A nanobody interface with a Bacillota endonuclease domain-containing protein

A protein surface where helices meet a loop poses a mixed chemical problem. Its nonpolar groups are worth burying, but covering them also strips water from nearby acidic side chains and exposed backbone, which then need new hydrogen-bond partners. Here a nanobody faces such a site on an endonuclease domain-containing protein from Bacillota. All structures and binding changes described are computed predictions, not experimental observations.

Target sequence: MTGKHNKELTPIARRLRKDMTKEERHLWYDFLRGYPIRFLRQKVVGKYVVDFYCAAANLVVELDGSQHFEDAGRVCDAARTKFLQKYGLRVLRFANNDVMKNFEGVCTAIDKAVQEGMELLP

Starting nanobody: QLQLVESGGGLVQAGGSMRLSCAASGSFKISTWGWHRQAPGKQRELVAAIVLGSITMDDSVKGRFTISRDNTKNTVYLQMNSLKVEDTAVYYCARSDIFNISRFTYWGQGTQVTVSS

Computed backbone of the complex, before any changes:
């Protein structure tokens, strides 16, 4: 089992940050980059490179239609999700169309998940 | 055209309290509010912001200032308690056309807050 710092995935993560899709750019630049709770993009977590990661909330956010990678190349979303969940992470997944056509709904759902994951109390 | 109108500023003694209000005209799709301040000779700085249900506060005002909003009145508030002389500045209300604090597009004219010792 590989640890959080899989060196073989670092060059892939670098390329993915450079070559983000239109939907990934929209979510990052118009929401996550300036969101009060820190997100990282294209973060290496174990054997996967995840689209967006919030350590404070143990939350992964992924977009359908994005390329996803592991040590052995592309992998289906189901196996990836099960691994991340067993790693202690919550996974939210959105269709690319939702990011473009219902951006407010996507951002609201992410915000709610962040608050739930941080166990913010009054 | 969107307009932001601040109110509630003025002169207050150190240790006192003051509440700033900012009302927005027009219809807003994006729910990001910010309060900024600019002291003489300094750059404008973010004091507090709301992005959806999440709040950020500058460390210098945590525990003393509170940001809140009333969506039915399209208004944001900054409650300032335990005011210090170093809180003296022009306070600006701002809104963003995106859901984050990296860019604020709409600004009020500012309201002066002066804290006397």
């Amino acid at each position: 089992m590989t640890g959080k710092h899989n060196k073989e995935l670092t060059p892939i993560a670098r390329r993915l940050r450079k070559d983000m899709t239109k939907e990934e750019r929209h979510l990052w630049y118009d929401f996550l980059r300036g969101y009060p709770i820190r997100f990282l993009r294209q973060k290496v977590v174990g054997k996967y490179v995840v689209d967006f990661y919030c350590a404070a909330a143990n939350l992964v956010v992924e977009l359908d239609g994005s390329q996803h990678f592991e040590d052995a190349g592309r992998v289906c979303d189901a196996a990836r999700t099960k691994f991340l969940q067993k790693y202690g992470l919550r996974v939210l997944r959105f269709a690319n169309n939702d990011v473009m056509k219902n951006f407010e709904g996507v951002c609201t759902a992410i915000d709610k998940a962040v608050q739930e994951g941080m166990e913010l109390l009054p | 055209q969107l307009q932001l109108v601040e109110s509630g500023g003025g002169l207050v003694q150190a240790g006192g309290s003051m509440r700033l209000s900012c009302a927005a005209s027009g219809s807003f799709k994006i729910s990001t509010w910010g309060w900024h301040r600019q002291a003489p000779g300094k750059q404008r700085e973010l004091v507090a912001a709301i992005v959806l249900g999440s709040i950020t506060m500058d460390d210098s005002v945590k525990g003393r200032f509170t940001i809140s909003r009333d969506n039915t009145k399209n208004t944001v508030y900054l409650q300032m308690n335990s005011l210090k002389v170093e809180d003296t500045a022009v306070y600006y209300c701002a809104r963003s056309d995106i859901f984050n604090i990296s860019r604020f597009t709409y600004w009020g004219q500012g309201t002066q807050v002066t804290v006397s010792s």

Numbering is sequential along each chain and follows no antibody scheme. The nanobody uses two binding loops. CDR2, around positions 51 to 56, meets target F31, Y35, P36, C107, D111 and Q115. CDR3, around positions 98 to 102, meets target Y29, D30, F31, G34, F103, E104 and C107. Each candidate is made from and compared with the working design, the best so far.

S54->R is predicted to impair binding severely. The binder's serine hydrogen-bonds to target Y35 and D111 while resting against Y35 and P36. With arginine, no reliable complex emerges. Although its charge could complement D111, it is probably too long for this spot.

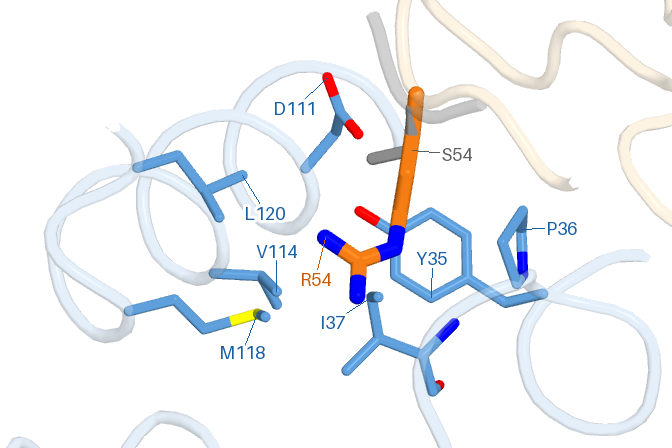
S54->R laid onto the earlier pose near target Y35, P36 and D111, with the old side chain gray, the new one orange and target residues blue. Here and below, any dashes link polar atoms that lie close in one sampled model; some don't hold up in repeat predictions, and the text doesn't count them.

N100->S is also predicted to bind far worse. The binder's asparagine hydrogen-bonds to the backbone of target Y29 and D30 and touches F31 and G34. The variant cannot be placed with confidence, but serine may be too short to reach those backbone groups, leaving CDR3 without an anchor in this design.

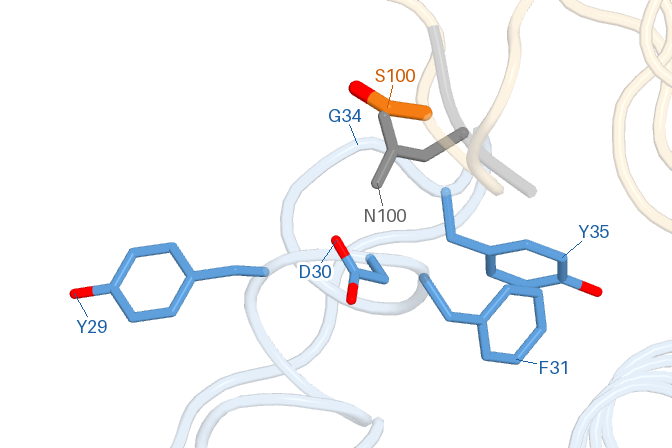
N100->S on the earlier pose, beside target Y29, D30, F31 and G34.

T56->F + I101->H is computed to be strongly unfavorable. Binder T56 lies against target P36, and binder I101 pairs its backbone with that of target G34. Bulky rings might crowd this target loop, but the new geometry is uncertain and neither mutation can be blamed individually.

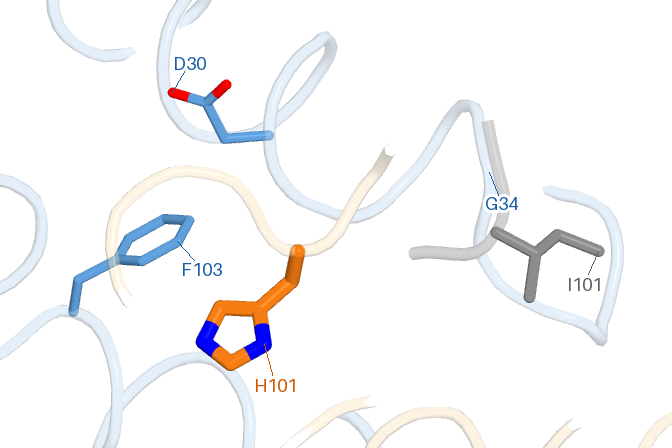
I101->H on the earlier pose, with target D30, G34 and F103.

L52->A + S54->R + I98->H is predicted to bind much worse. Binder L52 covers target F31, C107 and D111, which alanine could hardly do, whereas binder I98 only grazes target D30. No dependable pose results, and the arginine, already damaging alone, may be explanation enough.

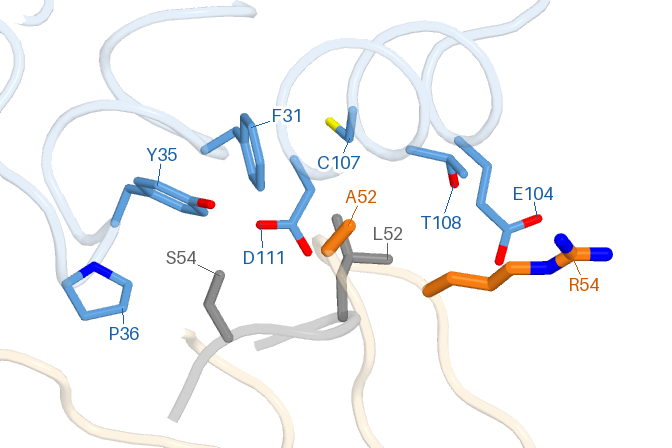
L52->A and S54->R near target F31, Y35, C107 and D111.

L52->W + S54->R + N100->I is predicted to impair binding greatly. Besides repeating the arginine, it puts a large ring where leucine meets target F31 and C107, and removes the amide that bonds to the target backbone. Without a credible bound structure, these effects cannot be separated.

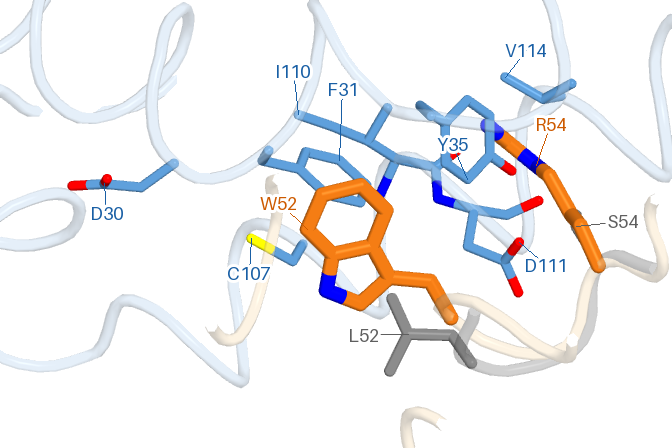
L52->W and S54->R on the earlier pose, near target F31, Y35, C107 and D111.

N100->R is computed to be highly unfavorable. The binding mode is again unresolved. Arginine has hydrogen-bond donors to spare, so the likely trouble is geometry: they sit too far out to replace asparagine's short links to target Y29 and D30. The starting nanobody remains the working design.

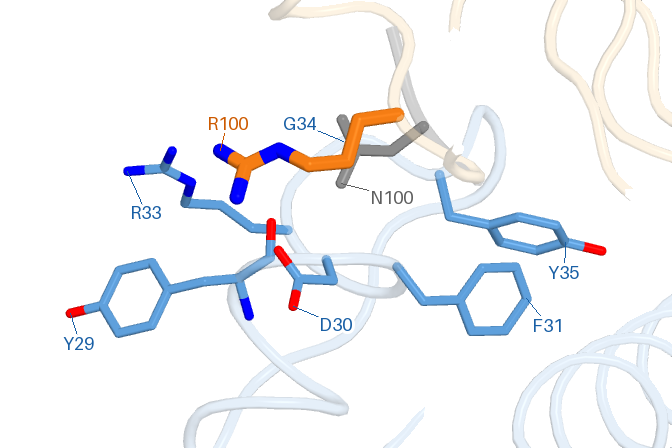
N100->R on the earlier pose, beside target Y29, D30, R33 and G34.

G53->S is predicted to improve binding. The binder's glycine uses its backbone to hydrogen-bond with target D111 and Q115. Serine keeps the backbone bond to D111 and adds its hydroxyl, while neighboring binder S54 takes over the link to Q115. This richer network may help, as may the lower flexibility of a non-glycine residue. S53 joins the working design.

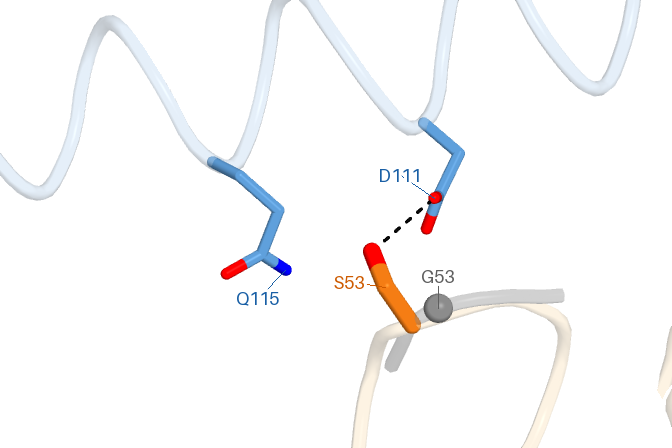
G53->S with target D111 and Q115.

With F99->Y, the nanobody is predicted to bind better, and the mutation is kept. Either ring sits against target F31, F103, E104 and C107, but the tyrosine also pairs its backbone with that of target D30. Binder I98 now leans on D30, and binder N100 bonds to the backbone of target F31. The new hydroxyl has no evident hydrogen-bond partner on the target, so the benefit seems to come from CDR3 settling differently.

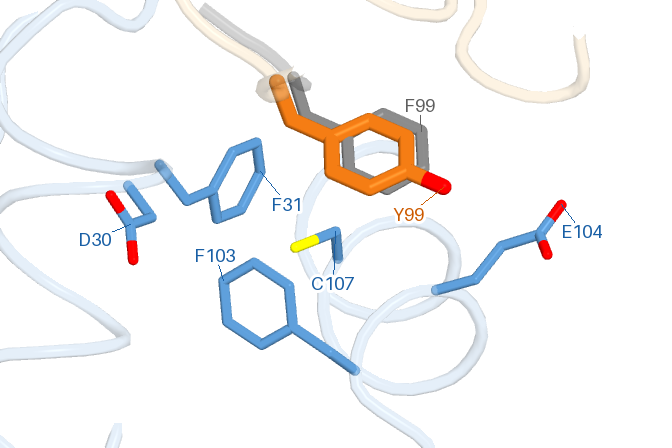
F99->Y among target D30, F31, F103, E104 and C107.

I101->L is predicted to bind worse and is dropped. The backbone bond to target G34 survives, though binder I98 loses its contact with target D30. Moving the side-chain branch away from the backbone may alter the loop's shape, but the contacts do not clearly explain the result.

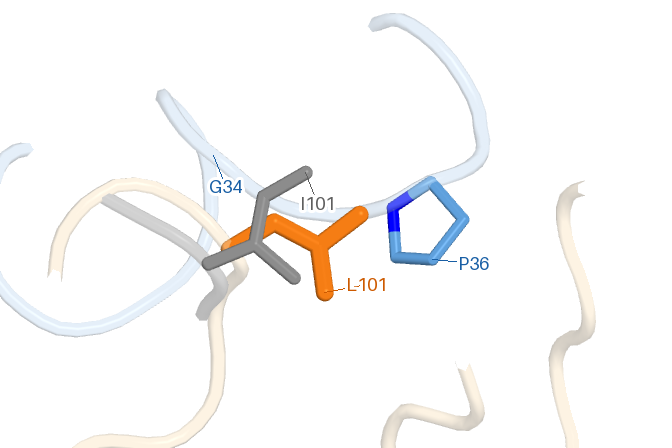
I101->L beside target G34 and P36.

N100->F is predicted to impair binding sharply. In the working design, this asparagine bonds to the backbone of target Y29 and F31. Phenylalanine yields no trustworthy complex, plausibly because it would cover those polar groups without satisfying them.

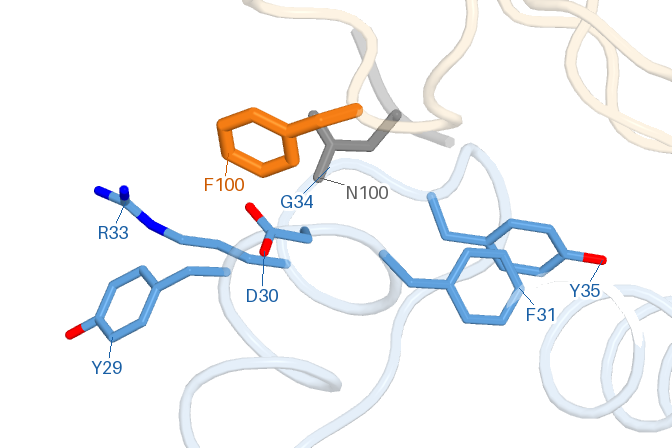
N100->F on the earlier pose, near target Y29, F31 and G34.

L52->P is likewise computed to be very unfavorable, with no settled binding mode. Proline would give up much of leucine's reach toward target F31, C107 and D111. Its ring also restricts the backbone, which could distort the adjoining hydrogen bonds of CDR2.

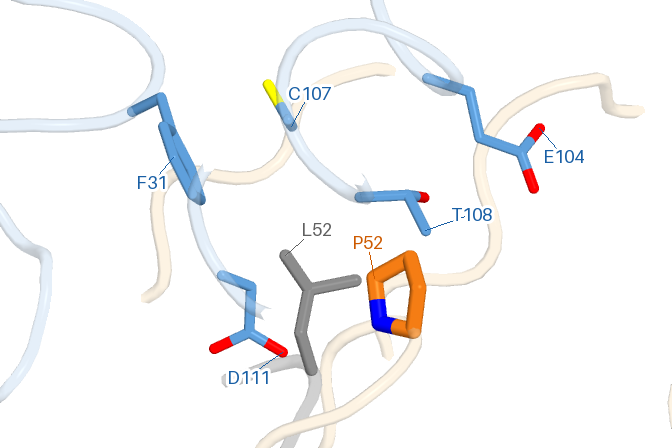
L52->P facing target F31, C107 and D111.

S54->T + I55->T is computed to be favorable, and both mutations carry forward. Binder T54 preserves serine's hydrogen bonds to target Y35, D111 and Q115, and extends its packing from Y35 and P36 to I37. Binder position 55 only brushes target P36 before and after, while binder I98 slips off target D30. An extra methyl beside a retained hydroxyl is an attractive explanation, although neither mutation is tested alone.

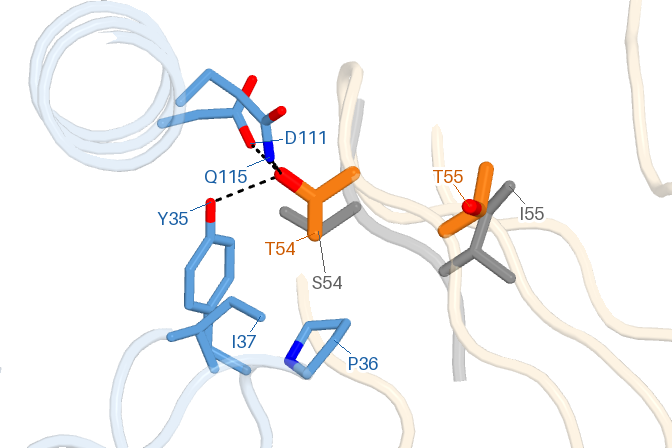
S54->T and I55->T with target Y35, P36, I37, D111 and Q115.

The candidate L52->H + T54->M + N100->Y is predicted to bind far worse. It makes the residue against target F31 and C107 more polar, removes the hydroxyl serving target Y35, D111 and Q115, and replaces a compact amide with a ring. Any of these might explain why no convincing complex forms.

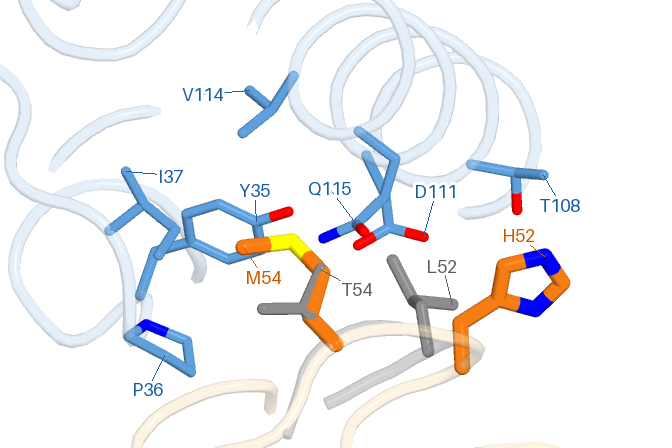
T54->M and L52->H on the earlier pose, near target Y35, I37, D111 and Q115.

S53->N is predicted to leave binding about the same, so serine stays. Asparagine retains the backbone bond to target D111 but loses the side-chain bond. That suggests the earlier gain at binder position 53 owes less to the hydroxyl than to replacing glycine.

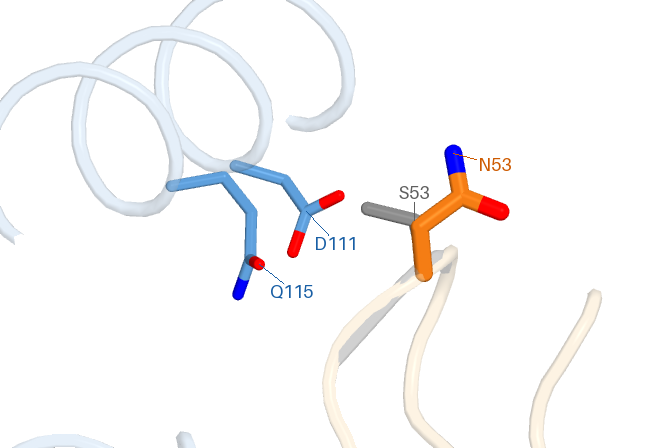
S53->N beside target D111 and Q115.

L52->I is predicted to improve binding and enters the working design. Isoleucine touches the same target residues, F31, C107 and D111, and binder I98 regains its contact with target D30. A subtly better fit is plausible, though the local contacts show no clear cause.

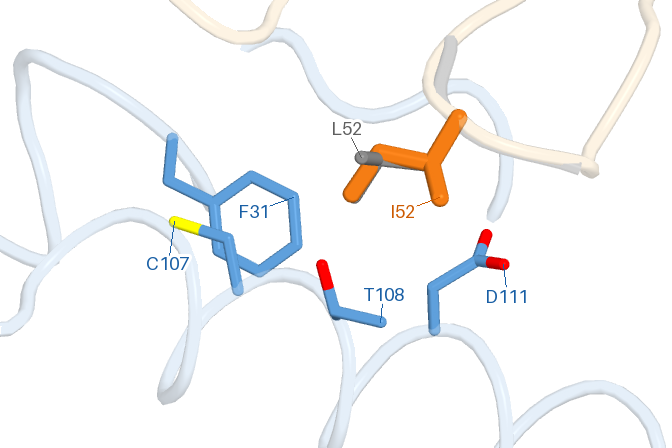
L52->I against target F31, C107, T108 and D111.

N100->S + S102->R + F104->W is predicted to bind better, and all three are kept. Binder S100 gives up the bonds to the backbone of target Y29 and F31, touching only G34. Binder position 102, previously without a lasting contact, now hydrogen-bonds to the backbone of target R33 and lies along R33 and G34, despite bringing like charges close. Binder position 104 still makes no stable contact, while binder I52 additionally reaches target T108.

Recall that N100->S alone is computed to be very unfavorable in the starting design. R102 may supply a replacement anchor, but W104 and the mutations already adopted could also contribute. A substitution's effect depends on the sequence around it.

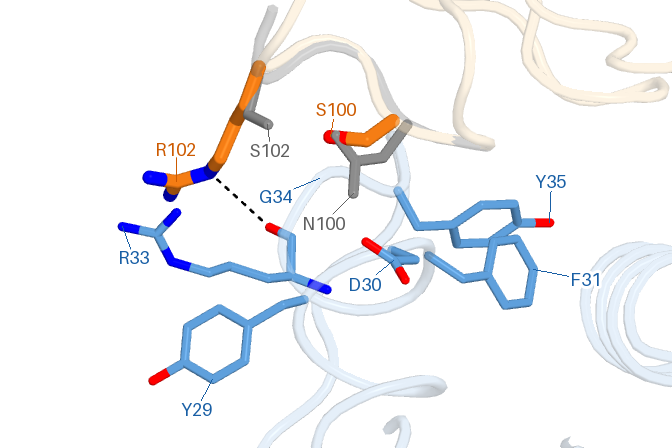
N100->S and S102->R near target Y29, F31, R33 and G34.

V51->L + S53->R + Y99->V is computed to be strongly unfavorable. It enlarges the binder side chains facing target Y35, P36 and D111, and removes the ring spanning target F31, F103, E104 and C107. Losing that ring is a reasonable suspect, but the pose is unreliable and the effects are entangled.

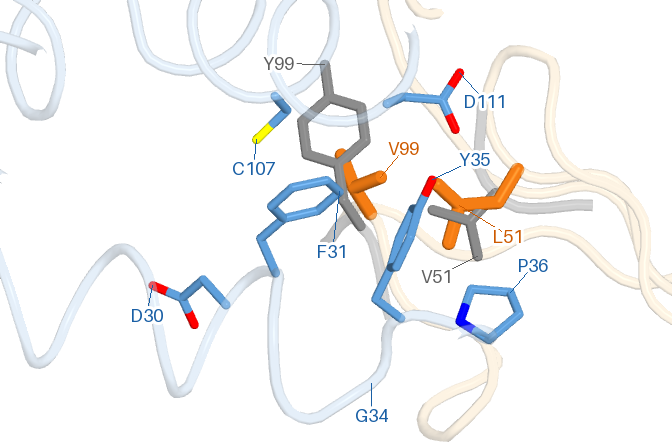
Y99->V and V51->L with target F31, Y35, P36 and C107.

T54->L + I98->H + I101->N is predicted to impair binding heavily. Binder L54 still contacts target Y35, P36, I37 and Q115 and bonds to D111 through its backbone, but the hydroxyl network is gone, even though binder S53 picks up a bond to Q115. Binder H98 leaves target D30, and binder N101 trades its backbone bond with target G34 for contact with P36. Binder Y99 also loses its bond to target D30 and its contact with E104. Both loops appear to suffer, so no single mutation takes the blame.

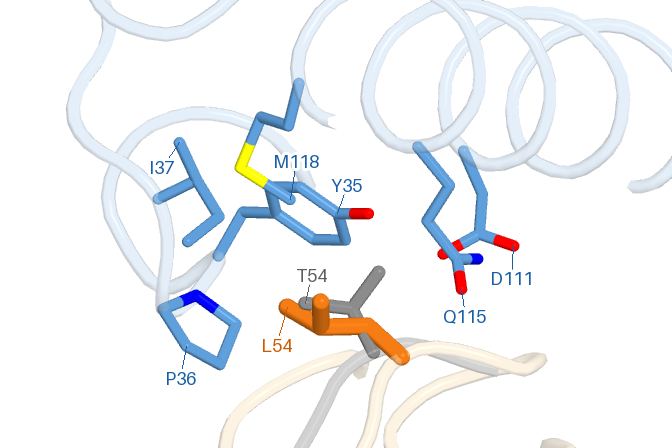
T54->L among target Y35, P36, I37, D111 and Q115.

The best design in the series carries L52->I + G53->S + S54->T + I55->T + F99->Y + N100->S + S102->R + F104->W and is predicted to bind far better than the start, with a confidently modelled interface.

Its sequence: QLQLVESGGGLVQAGGSMRLSCAASGSFKISTWGWHRQAPGKQRELVAAIVISTTTMDDSVKGRFTISRDNTKNTVYLQMNSLKVEDTAVYYCARSDIYSIRRWTYWGQGTQVTVSS

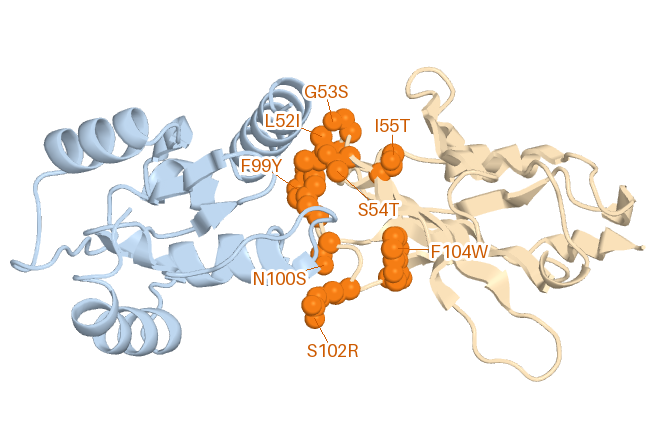
The whole final complex, with the target pale blue, the binder pale orange and side chains that differ from the start as orange spheres.

For this target, the predictions favor a compact CDR2. That means a branched nonpolar residue at binder position 52, preferably isoleucine, against target F31 and C107, and serine or asparagine at 53 beside target D111. Binder position 54 suits a small hydroxyl side chain that links target Y35, D111 and Q115, while binder V51 and T56 rest on target P36.

In CDR3, they favor an aromatic ring at 99, preferably tyrosine, over target F31 and F103, and isoleucine at 101 with its backbone paired to target G34. They also favor a side chain that hydrogen-bonds to the target's exposed backbone, supplied by binder N100 or, in the best design, R102. They argue against proline at binder position 52, long side chains at 54, bulky ones at 100, and removing a polar anchor without providing another.